Fitting a helical minibinder to a bacterial CENP-V/GFA domain protein

The exposed face of a β-sheet poses a mixed chemical problem. Small nonpolar side chains lie among polar and charged ones, so a binder must cover the former without leaving the latter stripped of water and short of hydrogen-bond partners. The target here, a bacterial CENP-V/GFA domain-containing protein, presented such a surface of strands and bordering loops to a 94-residue minibinder. All structures and binding effects described below were inferred by computation rather than observed.

Target sequence: MHTLTGACHCGNIHIAIALTQSPDRYAPRACDCDFCRKHGASYLSDPHGSMQLEVRDADFMVKYRHGSQLADFLLCSRCGVLIGVLYQDGNRRYGTVNCAALQQTAALGIPVSVSPRLLAGSEKTARWSALWFPDVVITTAKP

Starting binder sequence: GEEDTEGNREENMEAIEELKKEYKRAKKYYEKNKKRYSRDDALFLAVLLNAIRRHIRYAKNAKKYKERVENIRFAYLFLEEFYRKVRKAEKKLQ

A model of the two together, with the target as the first chain:
């Protein structure tokens, strides 16, 4: 079992993930859509792992939707860092983290290019529920 | 499959009950001590506790033997990592 941590640049949003395999077994997924390319984003997840966010000031945590409008891109609006992507399916919240927001990523595998934009909506949501961290927890911490 | 016998189910349910007890103990220890830890260490412990709880729930609700055993195994592995991280976090304290 392995844990990685990260944050946005200003410290408003802190990230922890728990992985079931050695970090070198994970290939970050570099999405080729225009939004993700503009952020230089690559994504990491483990359907058997866990993801938790701790947010200092919720006013600076923003969600952005584009394309099929099925998922929320989560950003810190204070410093502009893309944290990851969330998909809400009823009571289940799935998520993936942007590796640019993680620390100590040198041990991860080589990124692979992916084109989820070519999938139909139901194919996207099936992919997300199979690949992403399930039941993502977001808490607001008080200083 | 054929490994989903009554005896195997009983052993798995005993393991799930043990894991529930161990989770409650781990959670209680965390809640008592979390303010002693750095932000990152407390967050590491929180994410591990959530992983343990989720795998116990999945094991309890699993309909197939393979799924149930996999979730029991993950719950034990995350519990072990939780206490390893506790020891690491407490070593930083004086």
């Amino acid at each position: 079992m392995h844990t990685l941590t990260g944050a946005c640049h200003c410290g408003n949003i802190h990230i922890a993930i728990a992985l079931t395999q050695s970090p070198d077994r994970y290939a970050p997924r570099a999405c080729d859509c225009d939004f993700c390319r503009k952020h230089g984003a690559s994504y990491l997840s483990d359907p058997h792992g866990s993801m938790q966010l701790e947010v200092r000031d919720a006013d600076f945590m923003v969600k952005y939707r584009h394309g099929s409008q099925l998922a929320d891109f989560l950003l810190c609006s204070r410093c502009g860092v893309l944290i990851g992507v969330l998909y809400q399916d009823g009571n289940r919240r799935y998520g993936t983290v942007n590796c640019a927001a993680l620390q100590q990523t040198a041990a991860l595998g080589i990124p692979v290019s992916v084109s989820p934009r070519l999938l139909a909506g139901s194919e996207k949501t099936a992919r997300w529920s199979a690949l992403w961290f399930p039941d993502v927890v977001i808490t607001t911490a008080k200083p | 499959g054929e490994e989903d016998t009554e005896g195997n189910r009983e052993e798995n349910m005993e393991a799930i009950e043990e894991l529930k007890k161990e989770y409650k103990r781990a959670k209680k220890y965390y809640e008592k001590n979390k303010k002693r830890y750095s932000r990152d260490d407390a967050l590491f412990l929180a994410v591990l506790l959530n992983a343990i709880r989720r795998h116990i729930r999945y094991a309890k609700n699993a309909k197939k033997y393979k799924e149930r055993v996999e979730n029991i195994r993950f719950a034990y592995l995350f519990l072990e990592e939780f206490y390893r991280k506790v020891r690491k976090a407490e070593k930083k304290l004086q």

The starting binder laid helix 2 across the strands, from target H14 at one end to target D135 at the other, while helix 3 met target M1, A18 and T20. It served as the first lead, and each design was made from, and compared with, the current lead. Target residues are labelled as such throughout; all others belong to the binder.

Design 1. Predicted affinity following R39S+F78L turned out far lower. R39 had hydrogen-bonded to and rested against target H14, while the F78 ring had covered target M1, A18 and T20. Both replacements were smaller and may have fallen short of those partners. The variant could not be placed reliably on the target, however, and neither substitution could be blamed alone.

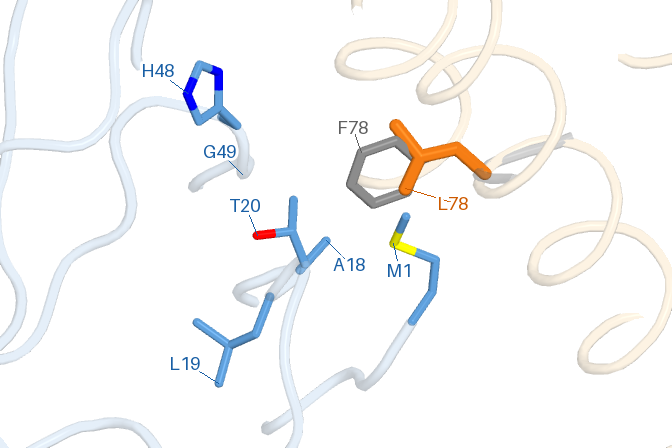
F78L overlaid on the earlier design's pose, with the old side chain gray, the new one orange, and target residues including M1, A18 and T20 blue. Each close-up shows one of several predicted models, with close polar atoms joined by dashes; the discussion ignores those that don't recur across predictions.

Design 2. With Y58F, computed affinity diminished versus the current lead. Y58 had hydrogen-bonded to target R92 and D135, whereas phenylalanine only grazed the aspartate. This substitution removed just the hydroxyl, suggesting that a ring beside these charged residues was better accommodated with a polar tip. The starting binder remained the lead.

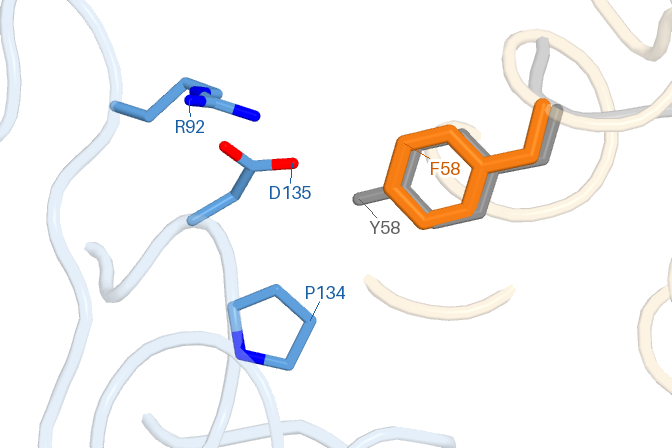
Y58F beside target R92, P134 and D135.

Design 3. The predicted verdict on R54V+E81N was strongly detrimental. R54 had hydrogen-bonded to target S50 and the backbone of target H48 and G49, while lying against target P134 and D135. E81 had leaned on target M1. No dependable binding arrangement emerged. Valine lacks arginine's reach and side-chain donors, a plausible cause, although E81N may have contributed.

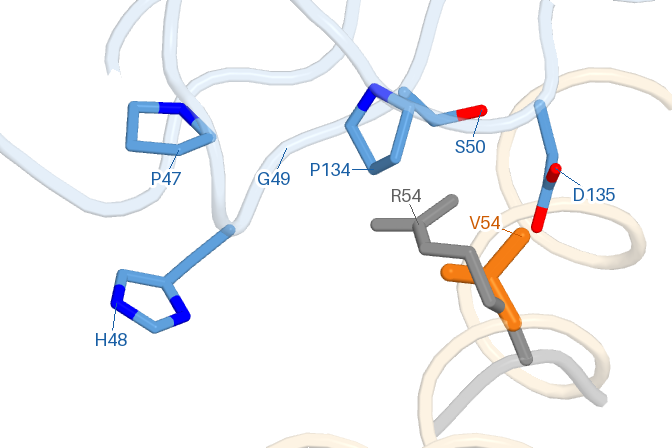
R54V among target H48, G49, S50, P134 and D135.

Design 4. The computational reading of F74Y+L77G was a probable gain in affinity. Y74 kept the old ring's contacts with target T20 and H48 but left target M1, which G77 only brushed where leucine had packed against it. Elsewhere, D40 gained a hydrogen bond to target H14, F78 reached target L19, and R39 met target R56. The binder may have settled differently as a whole, since the local contacts did not explain the gain. Both substitutions were carried forward in the current lead.

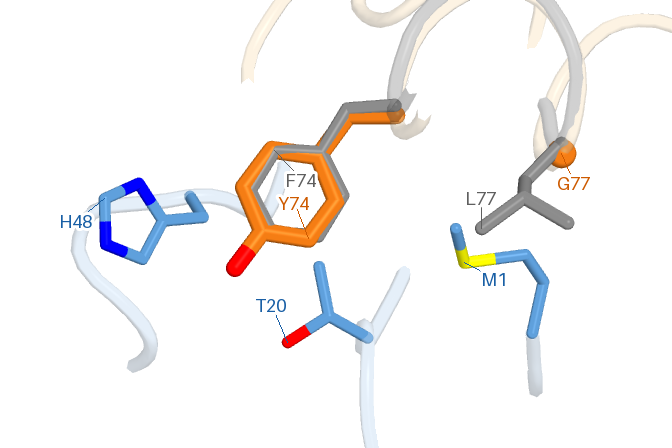
F74Y+L77G with target M1, T20 and H48.

Design 5. According to the model, R54G+Y74S probably impaired recognition of the target severely. Glycine removed the side chain that had bonded to target G49 and S50, and serine removed the ring lying on target T20 and H48. Glycine also tends to loosen a helix. No trustworthy complex was obtained, so these possible costs could not be separated.

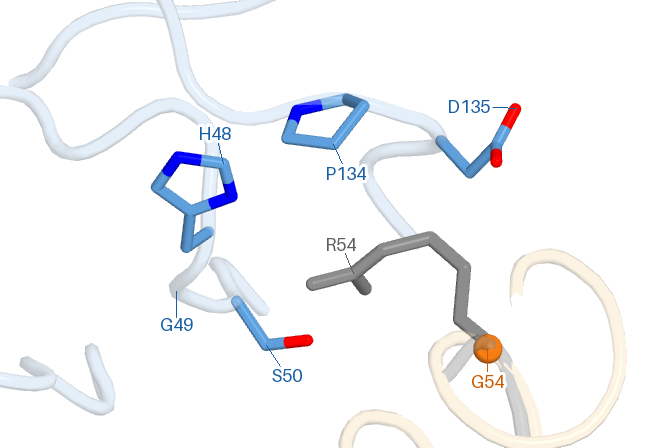
R54G superimposed on the earlier design's pose, near target G49, S50, P134 and D135.

Design 6. Modelled affinity after R39Y+F78Y came out much lower. Y39 still touched target H14 but no longer hydrogen-bonded to it, and a neutral hydrogen bond replaced the salt bridge to target E54. Y78 bonded to the backbone of target H48 but lost target L19. D40 also lost its bond to target H14, and L43 withdrew from target I15 and Q52. The new hydrogen bonds apparently did not repay a poorer fit across the strands.

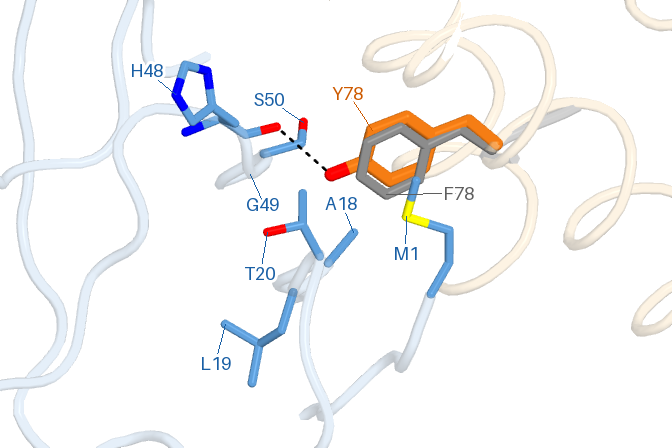
F78Y with target M1, A18, L19, T20 and H48.

Design 7. With N50S+E81W, expected affinity fell sharply relative to the current lead. N50 had only skimmed target S50, Q52, D135 and V137, while E81 had lain against target M1. The variant had no reliable placement. Tryptophan may have crowded the target's N-terminus, or serine may have left a gap, but there were no new contacts from which to judge.

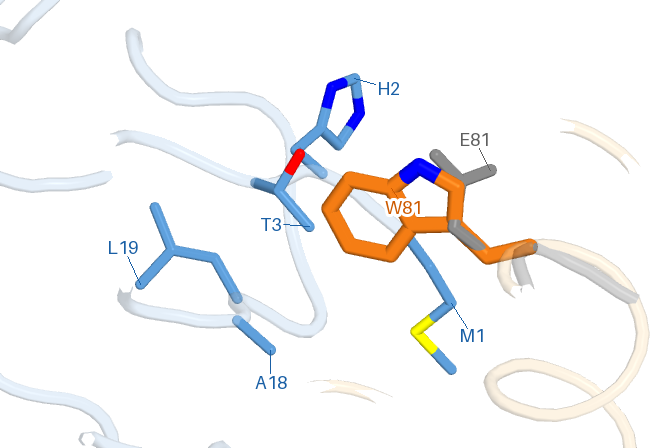
E81W laid onto the earlier design's pose, beside target M1, H2 and T3.

Design 8. The computed verdict on R39D+Y58T was that it made little difference. R39 had bonded to target H14 and E54, and Y58 to target R92 and D135, yet neither replacement held a steady contact. Compensation was possible: R39's positive charge had sat close to target R56, and R54 now regained a hydrogen bond to the backbone of target H48. Neither original side chain seemed indispensable, so the cost of Y58F could not be put down simply to lost hydrogen bonds. The lead was unchanged.

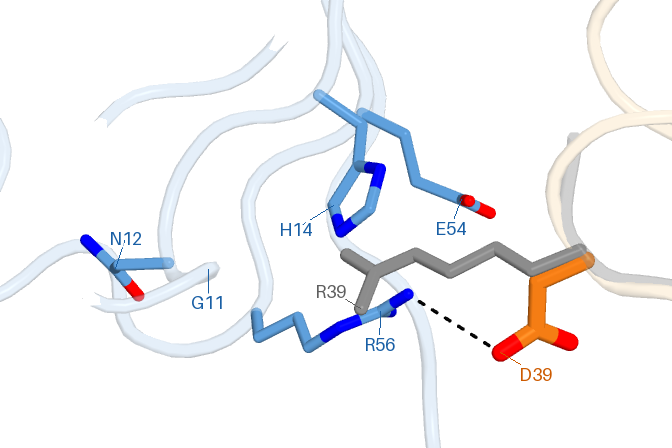
R39D near target H14, E54 and R56.

Design 9. The prediction for R39M+A51E read as a probable large loss in affinity. Methionine gave up R39's polar interactions, glutamate replaced an alanine that had just reached target S50, and no convincing complex resulted. Because R39 had been replaceable in the previous design, suspicion fell on forcing a larger, charged group into position 51, though this was not tested alone.

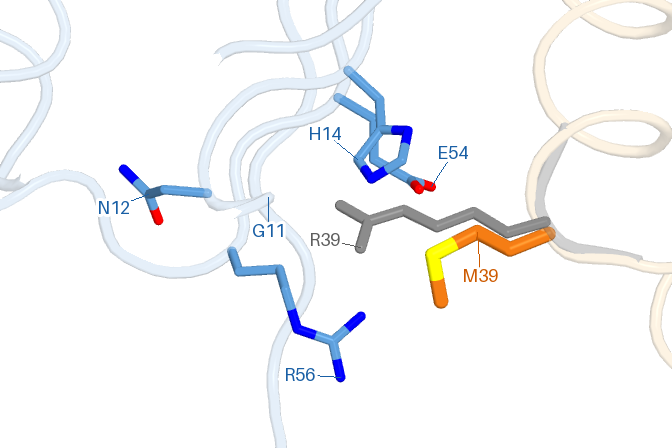
R39M overlaid on the earlier design's pose, near target H14, E54 and R56.

Design 10. Per the model, N50Q probably enhanced recognition of the target. Where asparagine had made only glancing contacts, glutamine hydrogen-bonded to the backbone of target M51 and packed against target V137. One extra methylene apparently brought the amide within reach of the strand. R39 and R54 gained bonds to the backbone of target N12 and P134, respectively, while Y58 lost its bond to target D135. As the only substitution, N50Q earned the credit and joined the current lead.

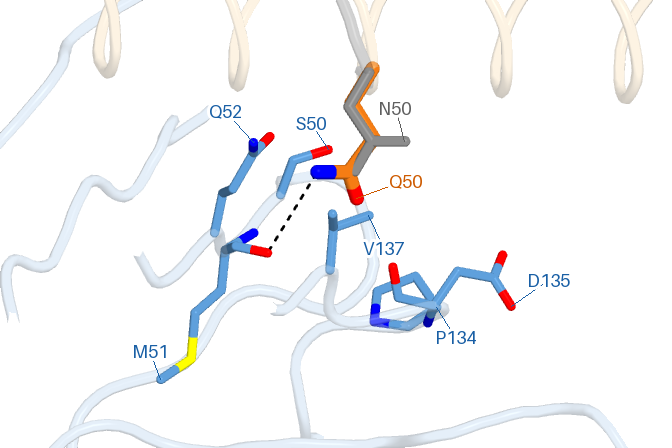
N50Q with target S50, M51, Q52 and V137.

Design 11. Predicted affinity following L43Y+Q50T proved far lower. L43 had fitted among target H14, I15, A16, Q52 and E54; tyrosine retained only target H14 and E54, hydrogen-bonding to the latter. T50 bonded to target Q52 but gave up target M51 and V137, and R39 lost hydrogen bonds too. As in design 6, new polar contacts seemed a poor exchange for close packing on the strands.

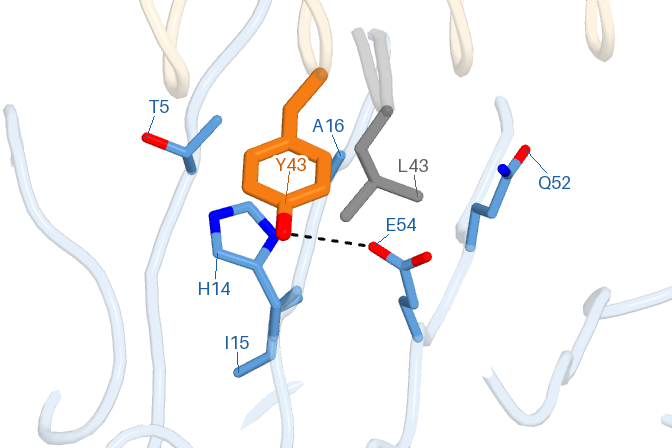
L43Y among target H14, I15, A16, Q52 and E54.

Design 12. With F78A+E81K, modelled affinity dropped far below that of the current lead. Alanine kept target M1 but uncovered target A18, L19 and T20, and K81 scarcely reached the methionine that glutamate had packed against. F44 and L48 also lost contacts along the target strand from T3 to T5. Removing the ring probably left a hollow in the interface, although the charge reversal could have added to the damage.

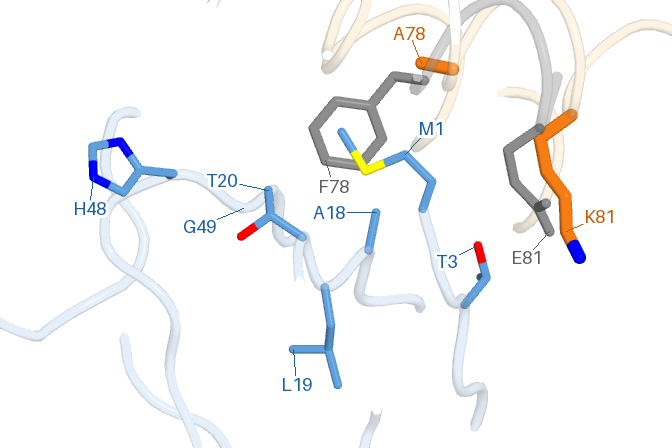
F78A+E81K beside target M1, T3, A18, L19 and T20.

Design 13. The A46Q+F78I variant was computed to be highly detrimental to binding. A46 had sat at the fringe of target Q52, and F78 had spanned target M1, A18, L19 and T20. The variant found no well-defined position. Branched isoleucine is nonpolar but cannot reproduce a flat ring, and glutamine needs more room than alanine; either might have mattered.

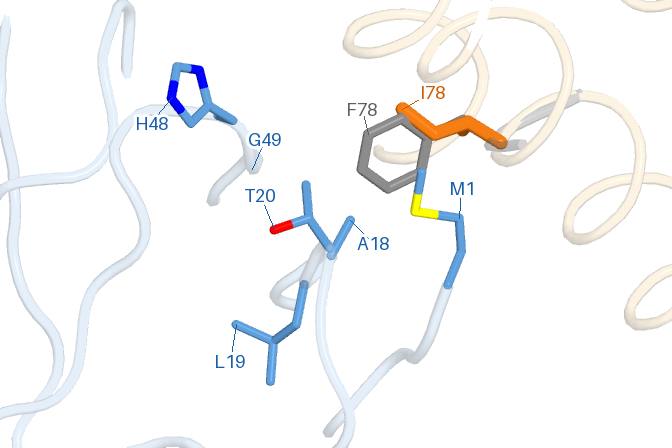
F78I superimposed on the earlier design's pose, with target M1, A18, L19 and T20.

Design 14. The computational reading of L43Y+V47D was a probable steep loss in affinity. L43 and V47 had together covered the central strands, with valine against target A16, I17, S50, M51 and Q52. No reliable complex was predicted. Aspartate there would likely have shed water without a compensating positive charge, but L43Y had already appeared in an unfavorable design and could have shared responsibility.

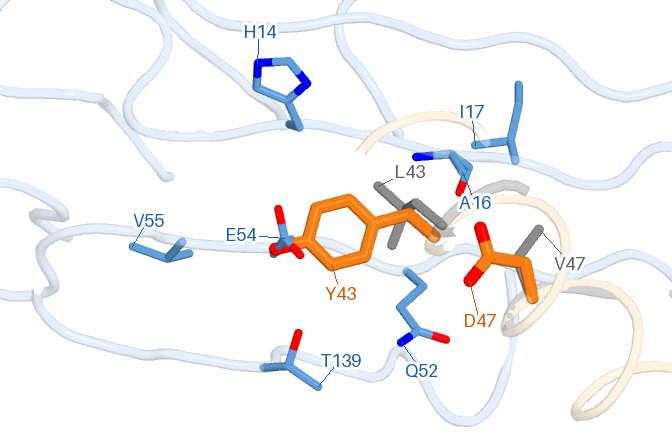
L43Y+V47D laid onto the earlier design's pose, with target H14, A16, I17, Q52 and E54.

Design 15. In the model, Y29F+F44K probably improved recognition of the target. Position 29, on helix 1, had no lasting target contact before or after. F44 had covered target T3, L4 and T5, whereas lysine touched only the last. Meanwhile D40 gained packing against target T5 and V47 against target A18, although R39 lost some contacts. Flexible lysine may have suited this threonine-rich strand and let the helix settle, or F29 may have acted through the binder's fold. Both entered the current lead.

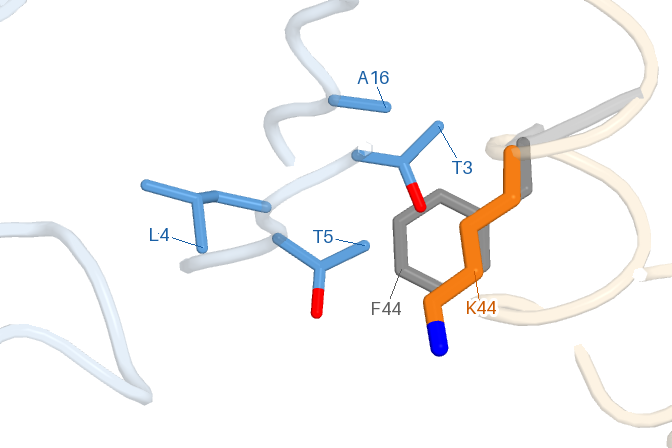
F44K alongside target T3, L4, T5 and A16.

Design 16. Computed affinity after D40L+A51L turned out much lower. D40 had touched target T5 and hydrogen-bonded to target H14, while A51 had come close enough for its backbone to bond to target S50. The variant could not be positioned with confidence. Leucine may have removed a useful polar partner at position 40, obstructed the close approach at position 51, or both.

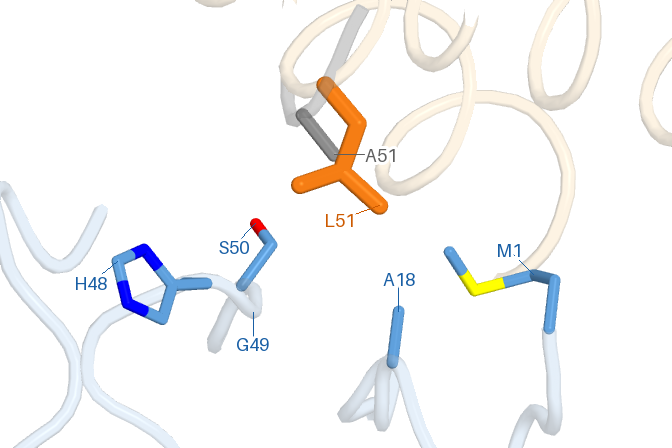
A51L near target A18, H48, G49 and S50.

Design 17. With G77S+E81R, predicted affinity diminished versus the current lead. S77 packed against target M1, which glycine had hardly reached, and R81 added a hydrogen bond to that residue's backbone. Farther away, Y58 regained its bond to target D135, but D40 lost its bond to target H14, and R54 lost both its bond to target P134 and its salt bridge with target D135. Extra contact at the target's N-terminus seemingly came at the expense of better interactions elsewhere, and the pair was not kept.

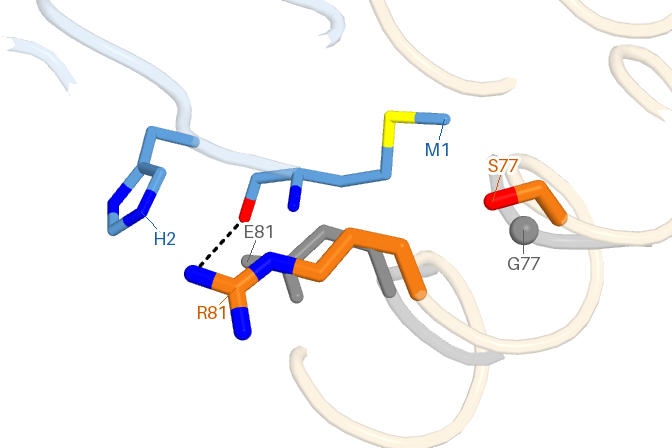
G77S+E81R beside target M1 and H2.

The best binder overall was design 15, which carried Y29F+F44K+N50Q+F74Y+L77G and was predicted to bind far better than the start.

Final binder sequence: GEEDTEGNREENMEAIEELKKEYKRAKKFYEKNKKRYSRDDALKLAVLLQAIRRHIRYAKNAKKYKERVENIRYAYGFLEEFYRKVRKAEKKLQ

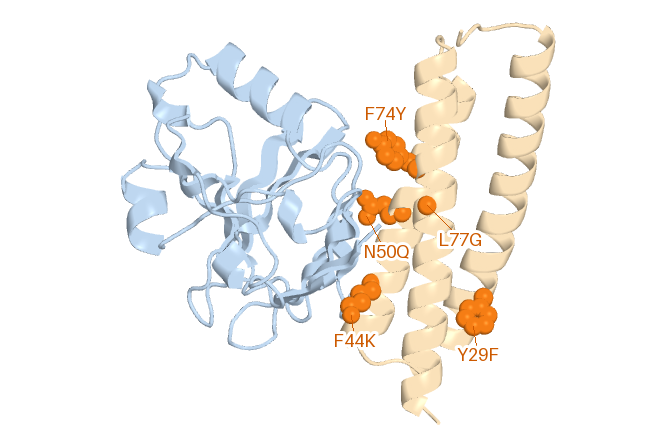
The whole final complex, with the target pale blue, the binder pale orange, and side chains that differ from the start as orange spheres.

For this target, the predictions favored a closely fitted nonpolar center: aliphatic L43 and V47 over the strands around target A16, and phenylalanine at position 78 over target M1, A18, L19 and T20, with aromatic Y74 alongside. Around that center they favored polar side chains long enough to reach the target's backbone, namely glutamine at position 50, the best isolated evidence, and arginine at position 54. The preferred design also kept a small alanine at position 51 and an aspartate at position 40 facing target H14. Positions 44 and 77 did not need large hydrophobic groups, and positions 39 and 58 tolerated a joint change to small polar ones.

The predictions disfavored designs that put charge or extra bulk in the center, shortened R54, replaced F78, altered E81 or left a ring without its hydroxyl at position 58. Most of those warnings came from paired substitutions and so remained tentative for any one position. Across the series, an added hydrogen bond was not enough to raise predicted affinity when the surrounding fit suffered.